The site on this bacterial ASCH domain-containing protein is built from loops and helical segments in which aromatic and aliphatic groups lie among charged side chains and exposed backbone. A binder has to cover the nonpolar surface without stranding polar groups away from water.

Target sequence: MPMYRALSLKQPWANLIRDGHKTIETRTWATPYRGELLLCASKIPAISPFGCAVCLVELIDCQPMRTRDWAKACIAPYAPAFGWHLGNVRPVPPIPVVGTLKIFSVELPDLLILEESQVNQYQKPLVDIKQSHRR

Starting design, a three-helix minibinder of 73 residues: MTLLEKIEEYAELAAKLNEDEFEEFAEAAIEYRKEAEEYYKDIGDLSPSEKSEKFEIHEFEANIYFLKKILNR

Here is the predicted structure of the unmutated complex.
């Protein structure tokens, strides 16, 4: 079974990343890691889905938060903060994952990538966000 | 109102600020978060999930209030 580098975060922010509304994750610490990252929803708060895998992403860059980054992070500002820039979002089935602090490793079966219609079974999409631009 | 609905309202309002207004808002938001974290640290009769969700809802409610004050000037 493959090993995944993983990061745990609270709902509803895990779903916001999965659905493309949140493209920056925030932490008080930075990482030199770049590459594939399995995002998992912590058990607390118990907002579905929780205690499980949510999506695969690519960690593209990590730098201190700038003022314009906060809207993409869908969270109120705090300090100190580093922005983890994410791309290539691929939803996965809610396979149970017990997370730990920081980036951790987890062994899981090969993950299937869900189609958009399959994702709706777990959570309603957010409010319709303004039309995105490819730039 | 759910936490998700509060985040949606927050995001809509925050997007209306210019950069200087956002910096003013961010200072208020950061200060509120420090005070709220101290308050919720001492509440012992809620489950961890209830405490976490209530903390977040109250934080977004306060932030929405700050945003509306800035936008209404």
């Amino acid at each position: 079974m493959p090993m995944y580098r993983a990061l745990s975060l609270k709902q509803p922010w895990a779903n916001l990343i999965r659905d493309g509304h949140k493209t920056i994750e925030t932490r008080t610490w930075a990482t030199p890691y770049r590459g594939e990252l399995l995002l998992c929803a912590s058990k607390i708060p118990a907002i579905s889905p929780f205690g499980c895998a949510v999506c695969l992403v690519e960690l593209i860059d990590c730098q201190p938060m700038r003022t314009r980054d906060w809207a993409k992070a869908c969270i109120a500002p705090y300090a100190p903060a580093f922005g983890w820039h994410l791309g290539n979002v691929r939803p996965v089935p809610p396979i149970p994952v017990v997370g730990t602090l920081k980036i951790f490793s987890v062994e899981l079966p090969d993950l299937l990538i869900l189609e958009e219609s399959q994702v709706n079974q777990y959570q309603k999409p957010l409010v319709d966000i303004k039309q995105s631009h490819r730039r | 109102m759910t936490l998700l609905e509060k985040i949606e309202e927050y995001a809509e309002l925050a997007a209306k600020l210019n950069e200087d207004e956002f910096e003013e808002f961010a200072e208020a938001a950061i200060e509120y978060r420090k005070e709220a974290e101290e308050y919720y640290k001492d509440i012992g009769d809620l489950s961890p999930s209830e405490k976490s969700e209530k903390f977040e809802i109250h934080e977004f409610e306060a932030n929405i209030y700050f945003l509306k004050k800035i936008l209404n000037r």

All structures and binding effects described here come from computation, not experiment. Each round makes replacements in the reference, the best binder so far.

## Round 1

The replacements are isoleucine 7 to methionine, glutamate 19 to threonine and phenylalanine 22 to isoleucine. In helix 1, Ile7 rests on target Pro12 and Trp13. In helix 2, Phe22 covers target Thr67, Trp70 and Pro77, and Glu19 grazes that threonine. Predicted affinity decreases. No reliable pose emerges, perhaps because two nonpolar contacts are reshaped together.

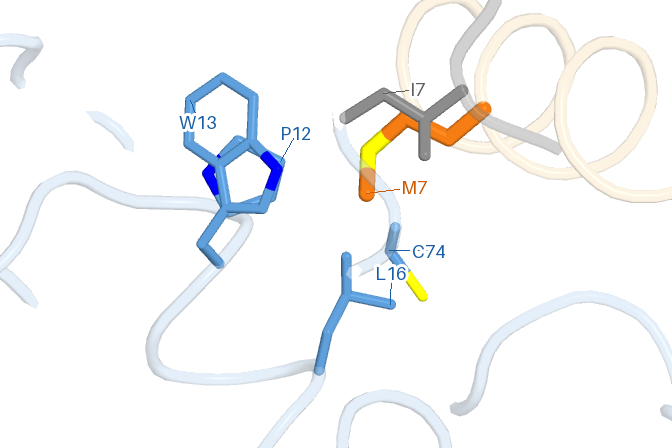
Isoleucine 7 to methionine, overlaid on the reference pose near target Pro12 and Trp13 (old side chain gray, new orange, target blue). Here and below, any dashes link polar atoms that lie close in one sampled model; the text goes by what most predictions agree on, which may be fewer bonds.

## Round 2

This round changes leucine 3 to isoleucine, lysine 6 to leucine and phenylalanine 55 to leucine. Only Leu3 steadily touches the target, at Pro12. Predicted binding is essentially unchanged, and the reference stays. Ile3 keeps that contact and the others gain none, which probably explains the tolerance.

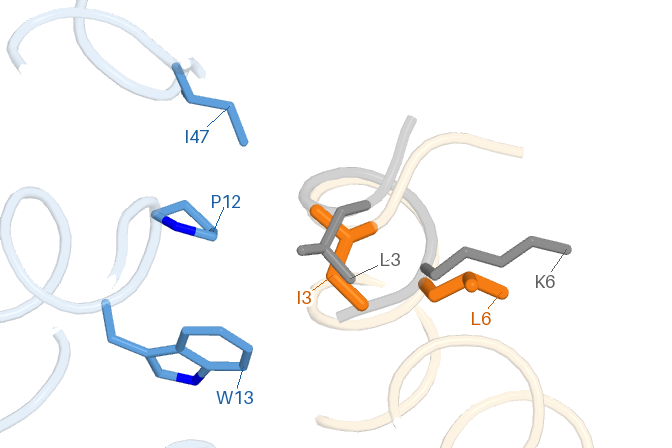
Leucine 3 to isoleucine and lysine 6 to leucine, with target Pro12, Trp13 and Ile47.

## Round 3

Leucine 3 to tryptophan accompanies arginine 33 to leucine and phenylalanine 60 to alanine. Leu3 meets target Pro12, Arg33 meets target Tyr78, and Phe60, in helix 3, covers target Trp13 and Ile75. The predicted effect is negative. The binder's placement becomes uncertain, and removing the Phe60 ring may leave a cavity.

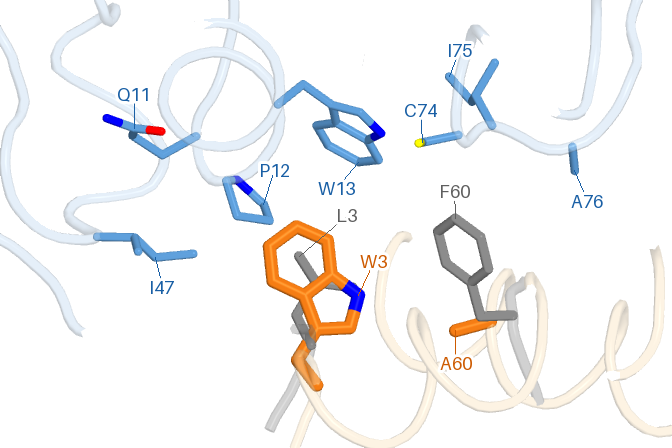
Leucine 3 to tryptophan and phenylalanine 60 to alanine, overlaid near target Pro12, Trp13 and Ile75.

## Round 4

Next come isoleucine 7 to alanine, phenylalanine 22 to arginine and serine 52 to threonine. Ile7 and Phe22 occupy the patches around target Trp13 and Trp70, respectively, while Ser52 brushes target Lys10, Ile44 and Pro45. The variant is a poorer predicted binder. It docks unconvincingly, plausibly because one hydrophobic anchor shrinks and another becomes charged.

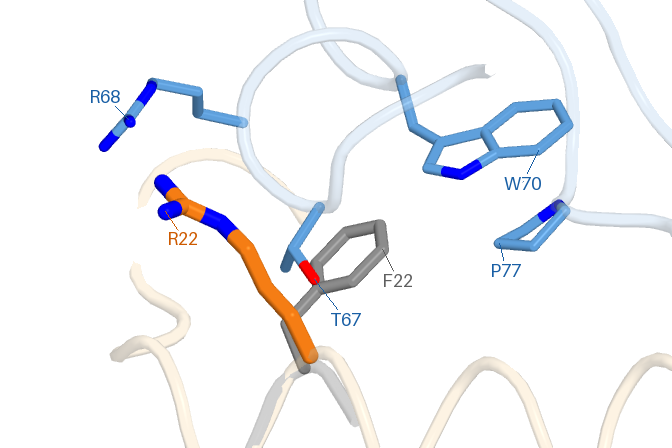
Phenylalanine 22 to arginine, overlaid near target Thr67, Arg68 and Trp70.

## Round 5

Isoleucine 7 to methionine returns, with proline 48 to tyrosine and asparagine 63 to leucine. Ile7 contacts target Pro12 and Trp13, Pro48 meets target Ile44, and Asn63 skims target Ala76. Predicted binding is reduced, with no dependable pose. Flexible methionine may fit less well than branched isoleucine, though it is never tested alone.

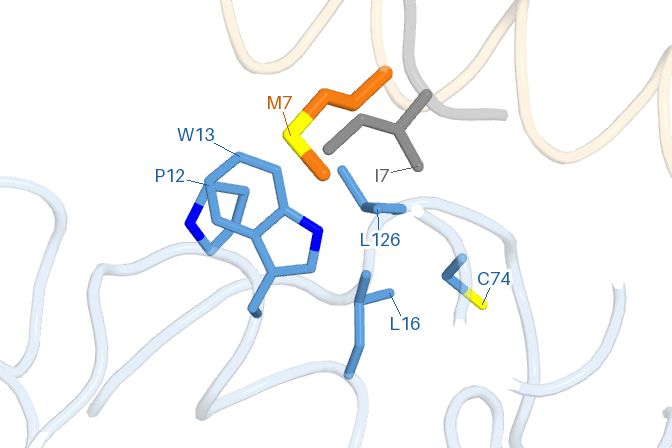
Isoleucine 7 to methionine, with target Pro12, Trp13 and Leu16.

## Round 6

Leucine 4 to glutamate is paired with alanine 26 to valine. Leu4 lies against target Pro12 and Leu126, and Ala26 reaches only target Pro77. Predicted affinity increases greatly, and this design becomes the reference.

In a shifted pose, Glu4 retains target Pro12, while Val26 spans target Thr67, Trp70 and Pro77. Binder Phe22 trades target Pro77 for Ala71, Arg33 hydrogen-bonds to the backbone of target Ala76, and binder Tyr10 loosens from target Ile75. Valine's two extra methyl groups likely fill empty space, although Glu4 may also contribute.

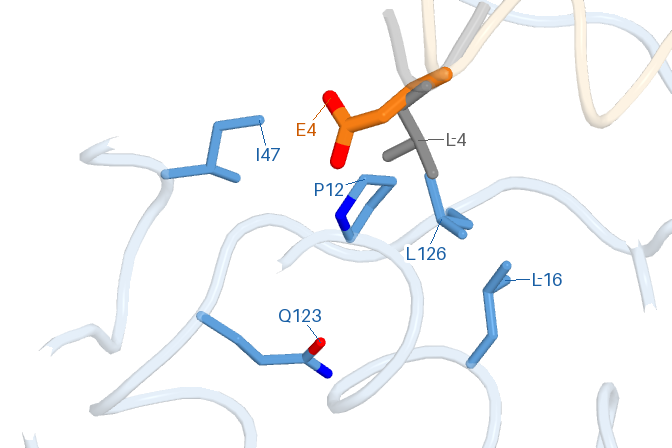
Leucine 4 to glutamate, with target Pro12 and Leu126.

## Round 7

The variant combines glutamate 4 to arginine, serine 49 to isoleucine and phenylalanine 60 to tyrosine. Glu4 touches target Pro12, Ser49 grazes target Ile44, and Phe60 covers target Trp13 and Ile75. It is far inferior by the score and cannot be placed reliably. Burying a tyrosine hydroxyl could be costly, as could the charge reversal.

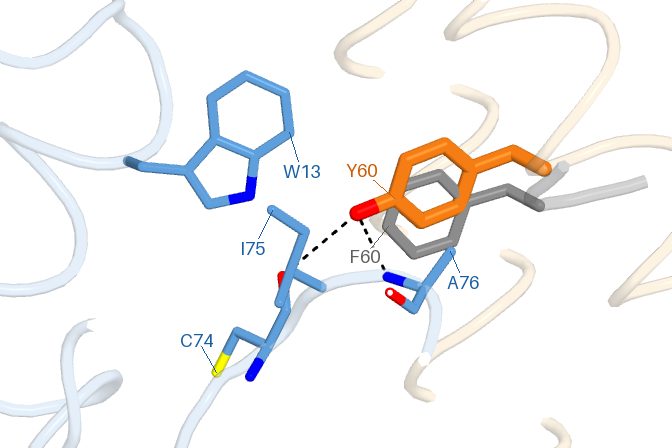
Phenylalanine 60 to tyrosine, with target Trp13 and Ile75.

## Round 8

Here the changes are glutamate 4 to aspartate, glutamate 8 to arginine and phenylalanine 22 to tryptophan. The glutamates meet target Pro12 and Leu126, respectively, and Phe22 meets target Thr67, Trp70 and Ala71. Predicted affinity decreases sharply. Asp4 and Arg8 only brush the target, binder positions 22, 23 and 26 lose target Thr67, and binder Arg33 loses its hydrogen bond. The larger indole may displace helix 2.

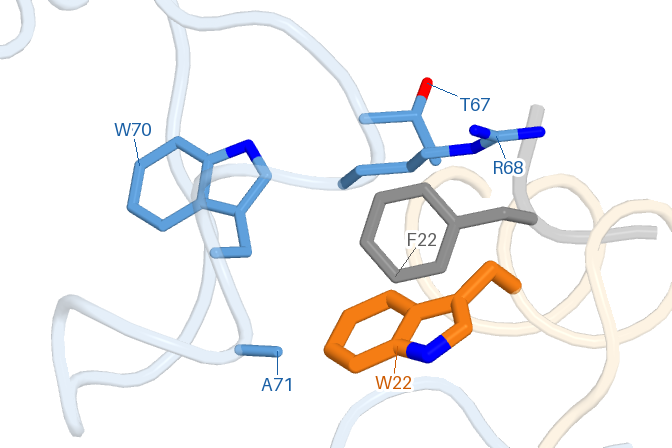
Phenylalanine 22 to tryptophan, with target Thr67, Trp70 and Ala71.

## Round 9

Phenylalanine 22 to methionine joins valine 26 to alanine and asparagine 63 to isoleucine. Phe22 and Val26 share target Thr67 and Trp70, while Asn63 rests on target Ala76. Predicted binding is much reduced. Ile63 keeps its partner, but Met22 loses target Ala71 and Ala26 reaches only target Pro77, suggesting that helix 2 now underfills its patch.

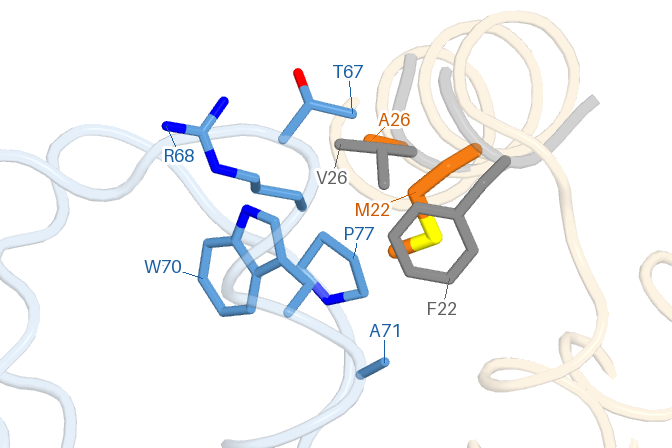
Phenylalanine 22 to methionine and valine 26 to alanine, with target Trp70 and Pro77.

## Round 10

The replacements are phenylalanine 25 to aspartate, isoleucine 30 to arginine and serine 49 to lysine. Phe25 touches target Pro77, Ile30 lies along target Pro77, Tyr78 and Ala79, and Ser49 skims target Ile44. The predicted effect is strongly negative. The binder adopts another pose, where none of the new residues holds a contact. Charges probably suit this nonpolar loop surface poorly.

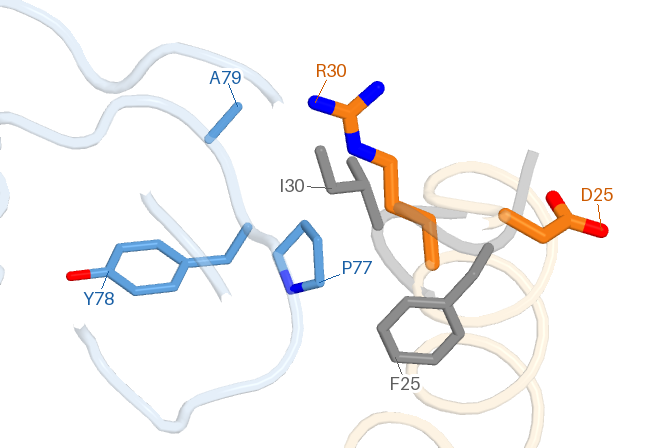
Isoleucine 30 to arginine and phenylalanine 25 to aspartate, with target Pro77, Tyr78 and Ala79.

## Round 11

Glutamate 5 to leucine comes with serine 49 to alanine and phenylalanine 60 to isoleucine. Only Phe60 has substantial contacts, with target Trp13 and Ile75. The result is a much poorer predicted binder, lacking a trustworthy pose. Hydrophobicity alone may not substitute for the flat ring.

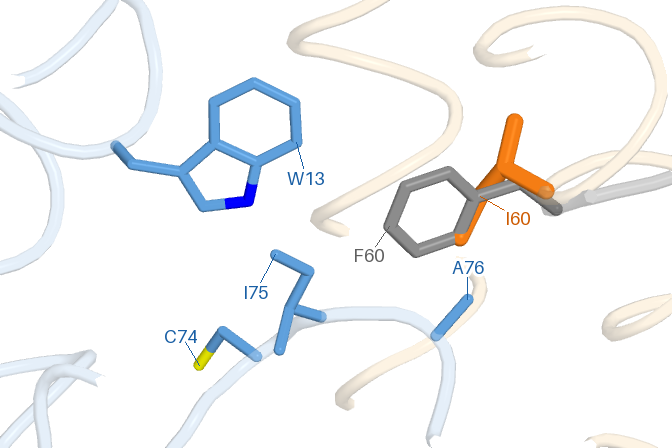
Phenylalanine 60 to isoleucine, with target Trp13 and Ile75.

## Round 12

This round takes valine 26 to isoleucine, alanine 29 to isoleucine and glutamate 56 to tyrosine. Val26 and Ala29 both abut target Pro77, and Glu56 leans on target Trp13. Predicted affinity decreases steeply. No clear arrangement results, but all three side chains grow, so crowding is plausible.

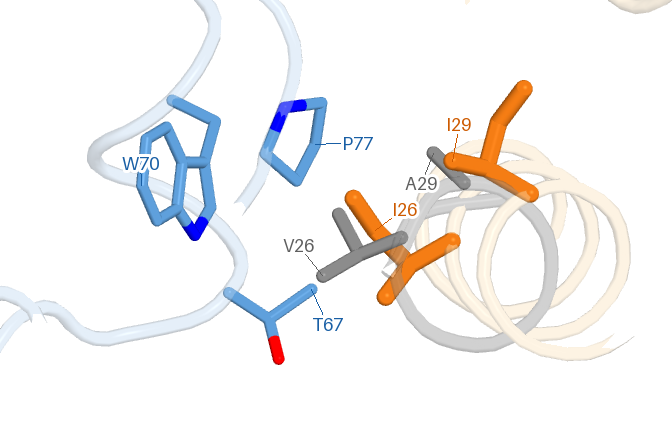
Valine 26 to isoleucine and alanine 29 to isoleucine, with target Trp70 and Pro77.

## Round 13

Glutamate 8 to aspartate accompanies valine 26 to alanine and glutamate 59 to glutamine. Glu8 meets target Leu126, Val26 bridges target Thr67, Trp70 and Pro77, and Glu59 grazes target Ala76. Predicted binding is greatly reduced, and the pose is uncertain. Together with rounds 9 and 12, this suggests that position 26 favors valine's size.

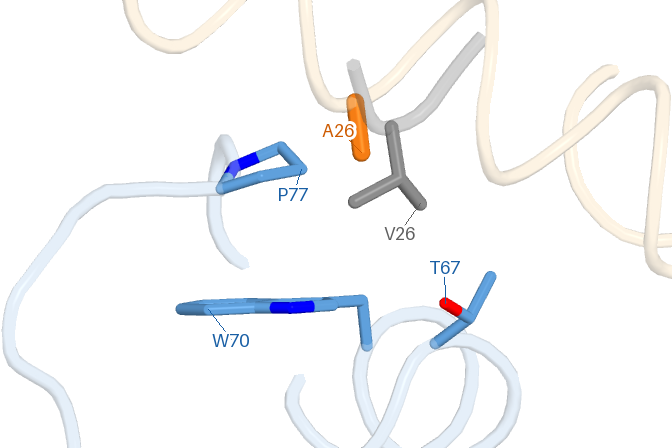
Valine 26 to alanine, with target Thr67, Trp70 and Pro77.

## Round 14

Two rings change: phenylalanine 22 to histidine and phenylalanine 60 to glutamate. They lie against target Trp70 and Trp13, respectively. The variant is far inferior by the score. It finds no convincing placement, probably because polar groups are costly to strip of water at these nonpolar patches.

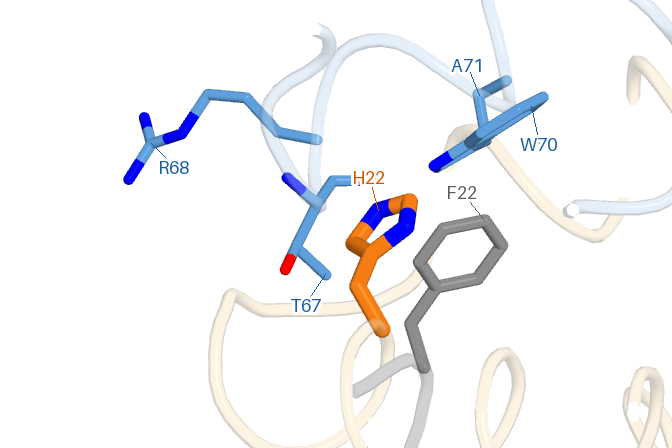
Phenylalanine 22 to histidine, with target Trp70 and Ala71.

## Round 15

Next are glutamate 8 to tryptophan, phenylalanine 22 to tyrosine and asparagine 63 to leucine. Glu8 touches target Leu126, Phe22 covers target Thr67, Trp70 and Ala71, and Asn63 meets target Ala76. The predicted effect is markedly negative. Trp8 moves to target His21 and Leu63 keeps its contact, while Tyr22 and binder Val26 both lose target Trp70. The added hydroxyl may prevent the ring from seating.

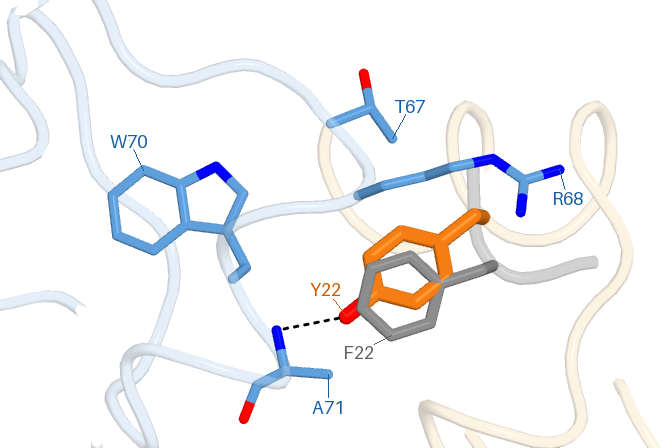
Phenylalanine 22 to tyrosine, with target Thr67 and Trp70.

## Round 16

Glutamate 5 to tryptophan is paired with phenylalanine 22 to arginine. Glu5 has no regular partner, whereas Phe22 sits on the patch around target Trp70. Predicted affinity decreases greatly, without a reliable pose. As in round 4, arginine seems ill suited here, perhaps partly because target Arg68 is nearby.

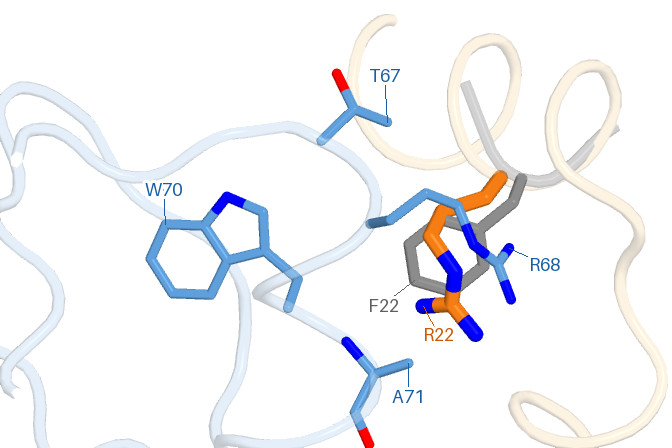
Phenylalanine 22 to arginine, overlaid near target Arg68 and Trp70.

## Round 17

Helix 1 receives glutamate 8 to lysine, tyrosine 10 to phenylalanine and alanine 11 to leucine. Glu8 contacts target Leu126, Tyr10 brushes target Ile75 and Pro77, and Ala11 grazes target Ile129. Predicted binding is improved, making this the reference.

Lys8 retains its partner, Phe10 settles on target Ile75, and Leu11 reaches target Leu16, Cys74 and Val127. Binder Glu56 gains a salt bridge to target Lys10. Meanwhile, binder Glu4 and Phe22 lose target Pro12 and Thr67, respectively, and binder Arg33 loses its hydrogen bond. Broader nonpolar coverage probably helps outweigh these losses, though no single replacement can be credited.

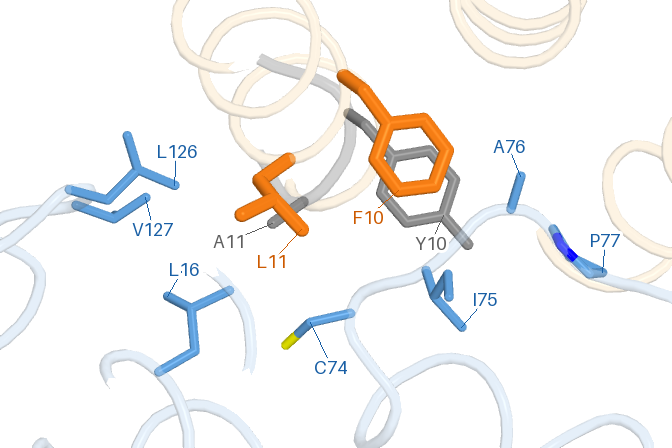
Alanine 11 to leucine and tyrosine 10 to phenylalanine, with target Leu16, Cys74 and Ile75.

## Round 18

The replacements are glutamate 19 to aspartate and lysine 68 to glutamate, at binder positions without persistent contacts. Predicted binding is about unchanged, so neither is kept. Asp19 forms a salt bridge with target Arg68, while binder Glu68 has no partner. An exposed ion pair may gain little over hydration.

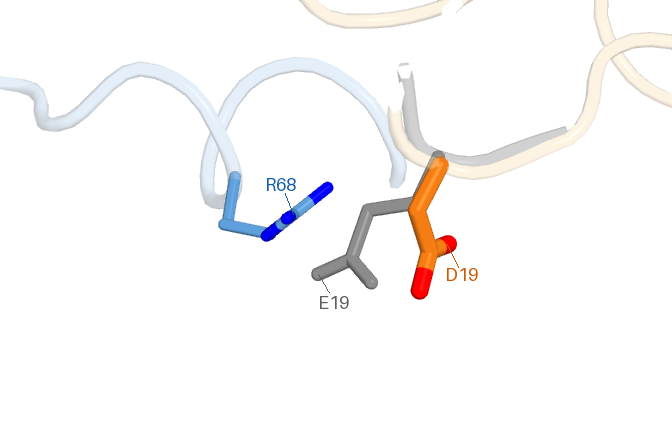
Glutamate 19 to aspartate, with target Arg68.

## Round 19

Leucine 3 to isoleucine joins alanine 14 to threonine and serine 52 to aspartate. Only Ser52 touches the target, lightly, at Lys10. The variant is superior by the score and becomes the reference. Ile3 just grazes target Ile47 and the others hold no contact, so the contacts do not explain the gain.

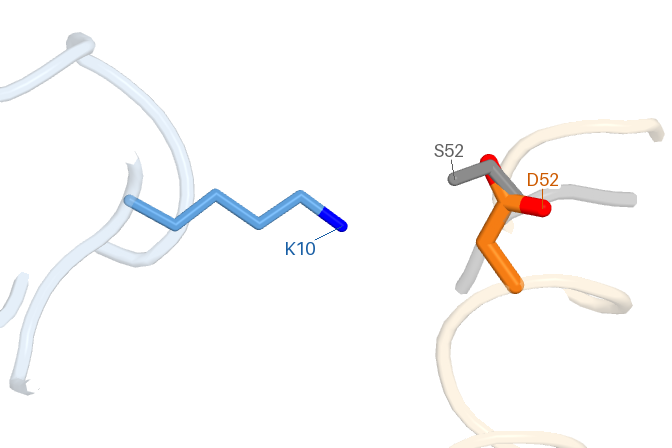
Serine 52 to aspartate, with target Lys10.

## The resulting design

The round 19 design, which also carries the replacements from rounds 6 and 17, is the best overall and a far better predicted binder than the start.

Final sequence: MTIEEKIKEFLELTAKLNEDEFEEFVEAAIEYRKEAEEYYKDIGDLSPSEKDEKFEIHEFEANIYFLKKILNR

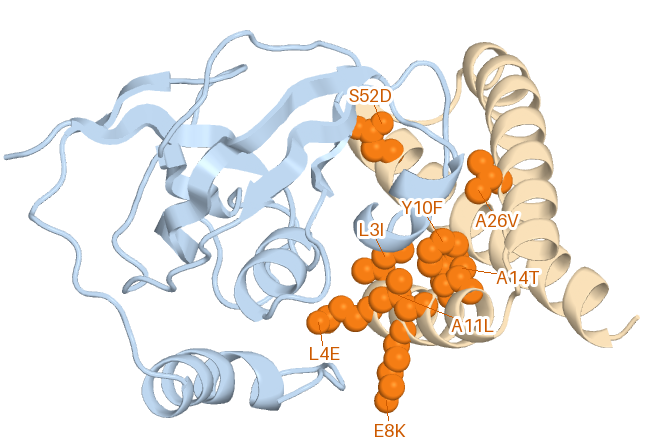
The final complex, with the target pale blue, the binder pale orange and replaced side chains as orange spheres.

The predictions favor closely fitted nonpolar side chains around the target loop from Cys74 to Ala79 and its neighboring tryptophans. On one side, binder Ile7, Phe10, Leu11 and Phe60 together cover target Pro12, Trp13 and Cys74 to Ala76. On the other, binder Phe22 and Val26 cover target Trp70, while binder Phe25, Val26, Ala29 and Ile30 surround target Pro77. In the final model, acidic binder residues Glu19 and Glu56 pair with target Arg68 and Lys10, respectively.

Because replacements come in groups, individual preferences remain inferences. The predictions favor phenylalanine at binder positions 22 and 60, valine at 26, a small residue at 29 and isoleucine at 7 and 30. They disfavor adding charges or hydroxyls to this core, trimming its anchors, or adding bulk where it already fits.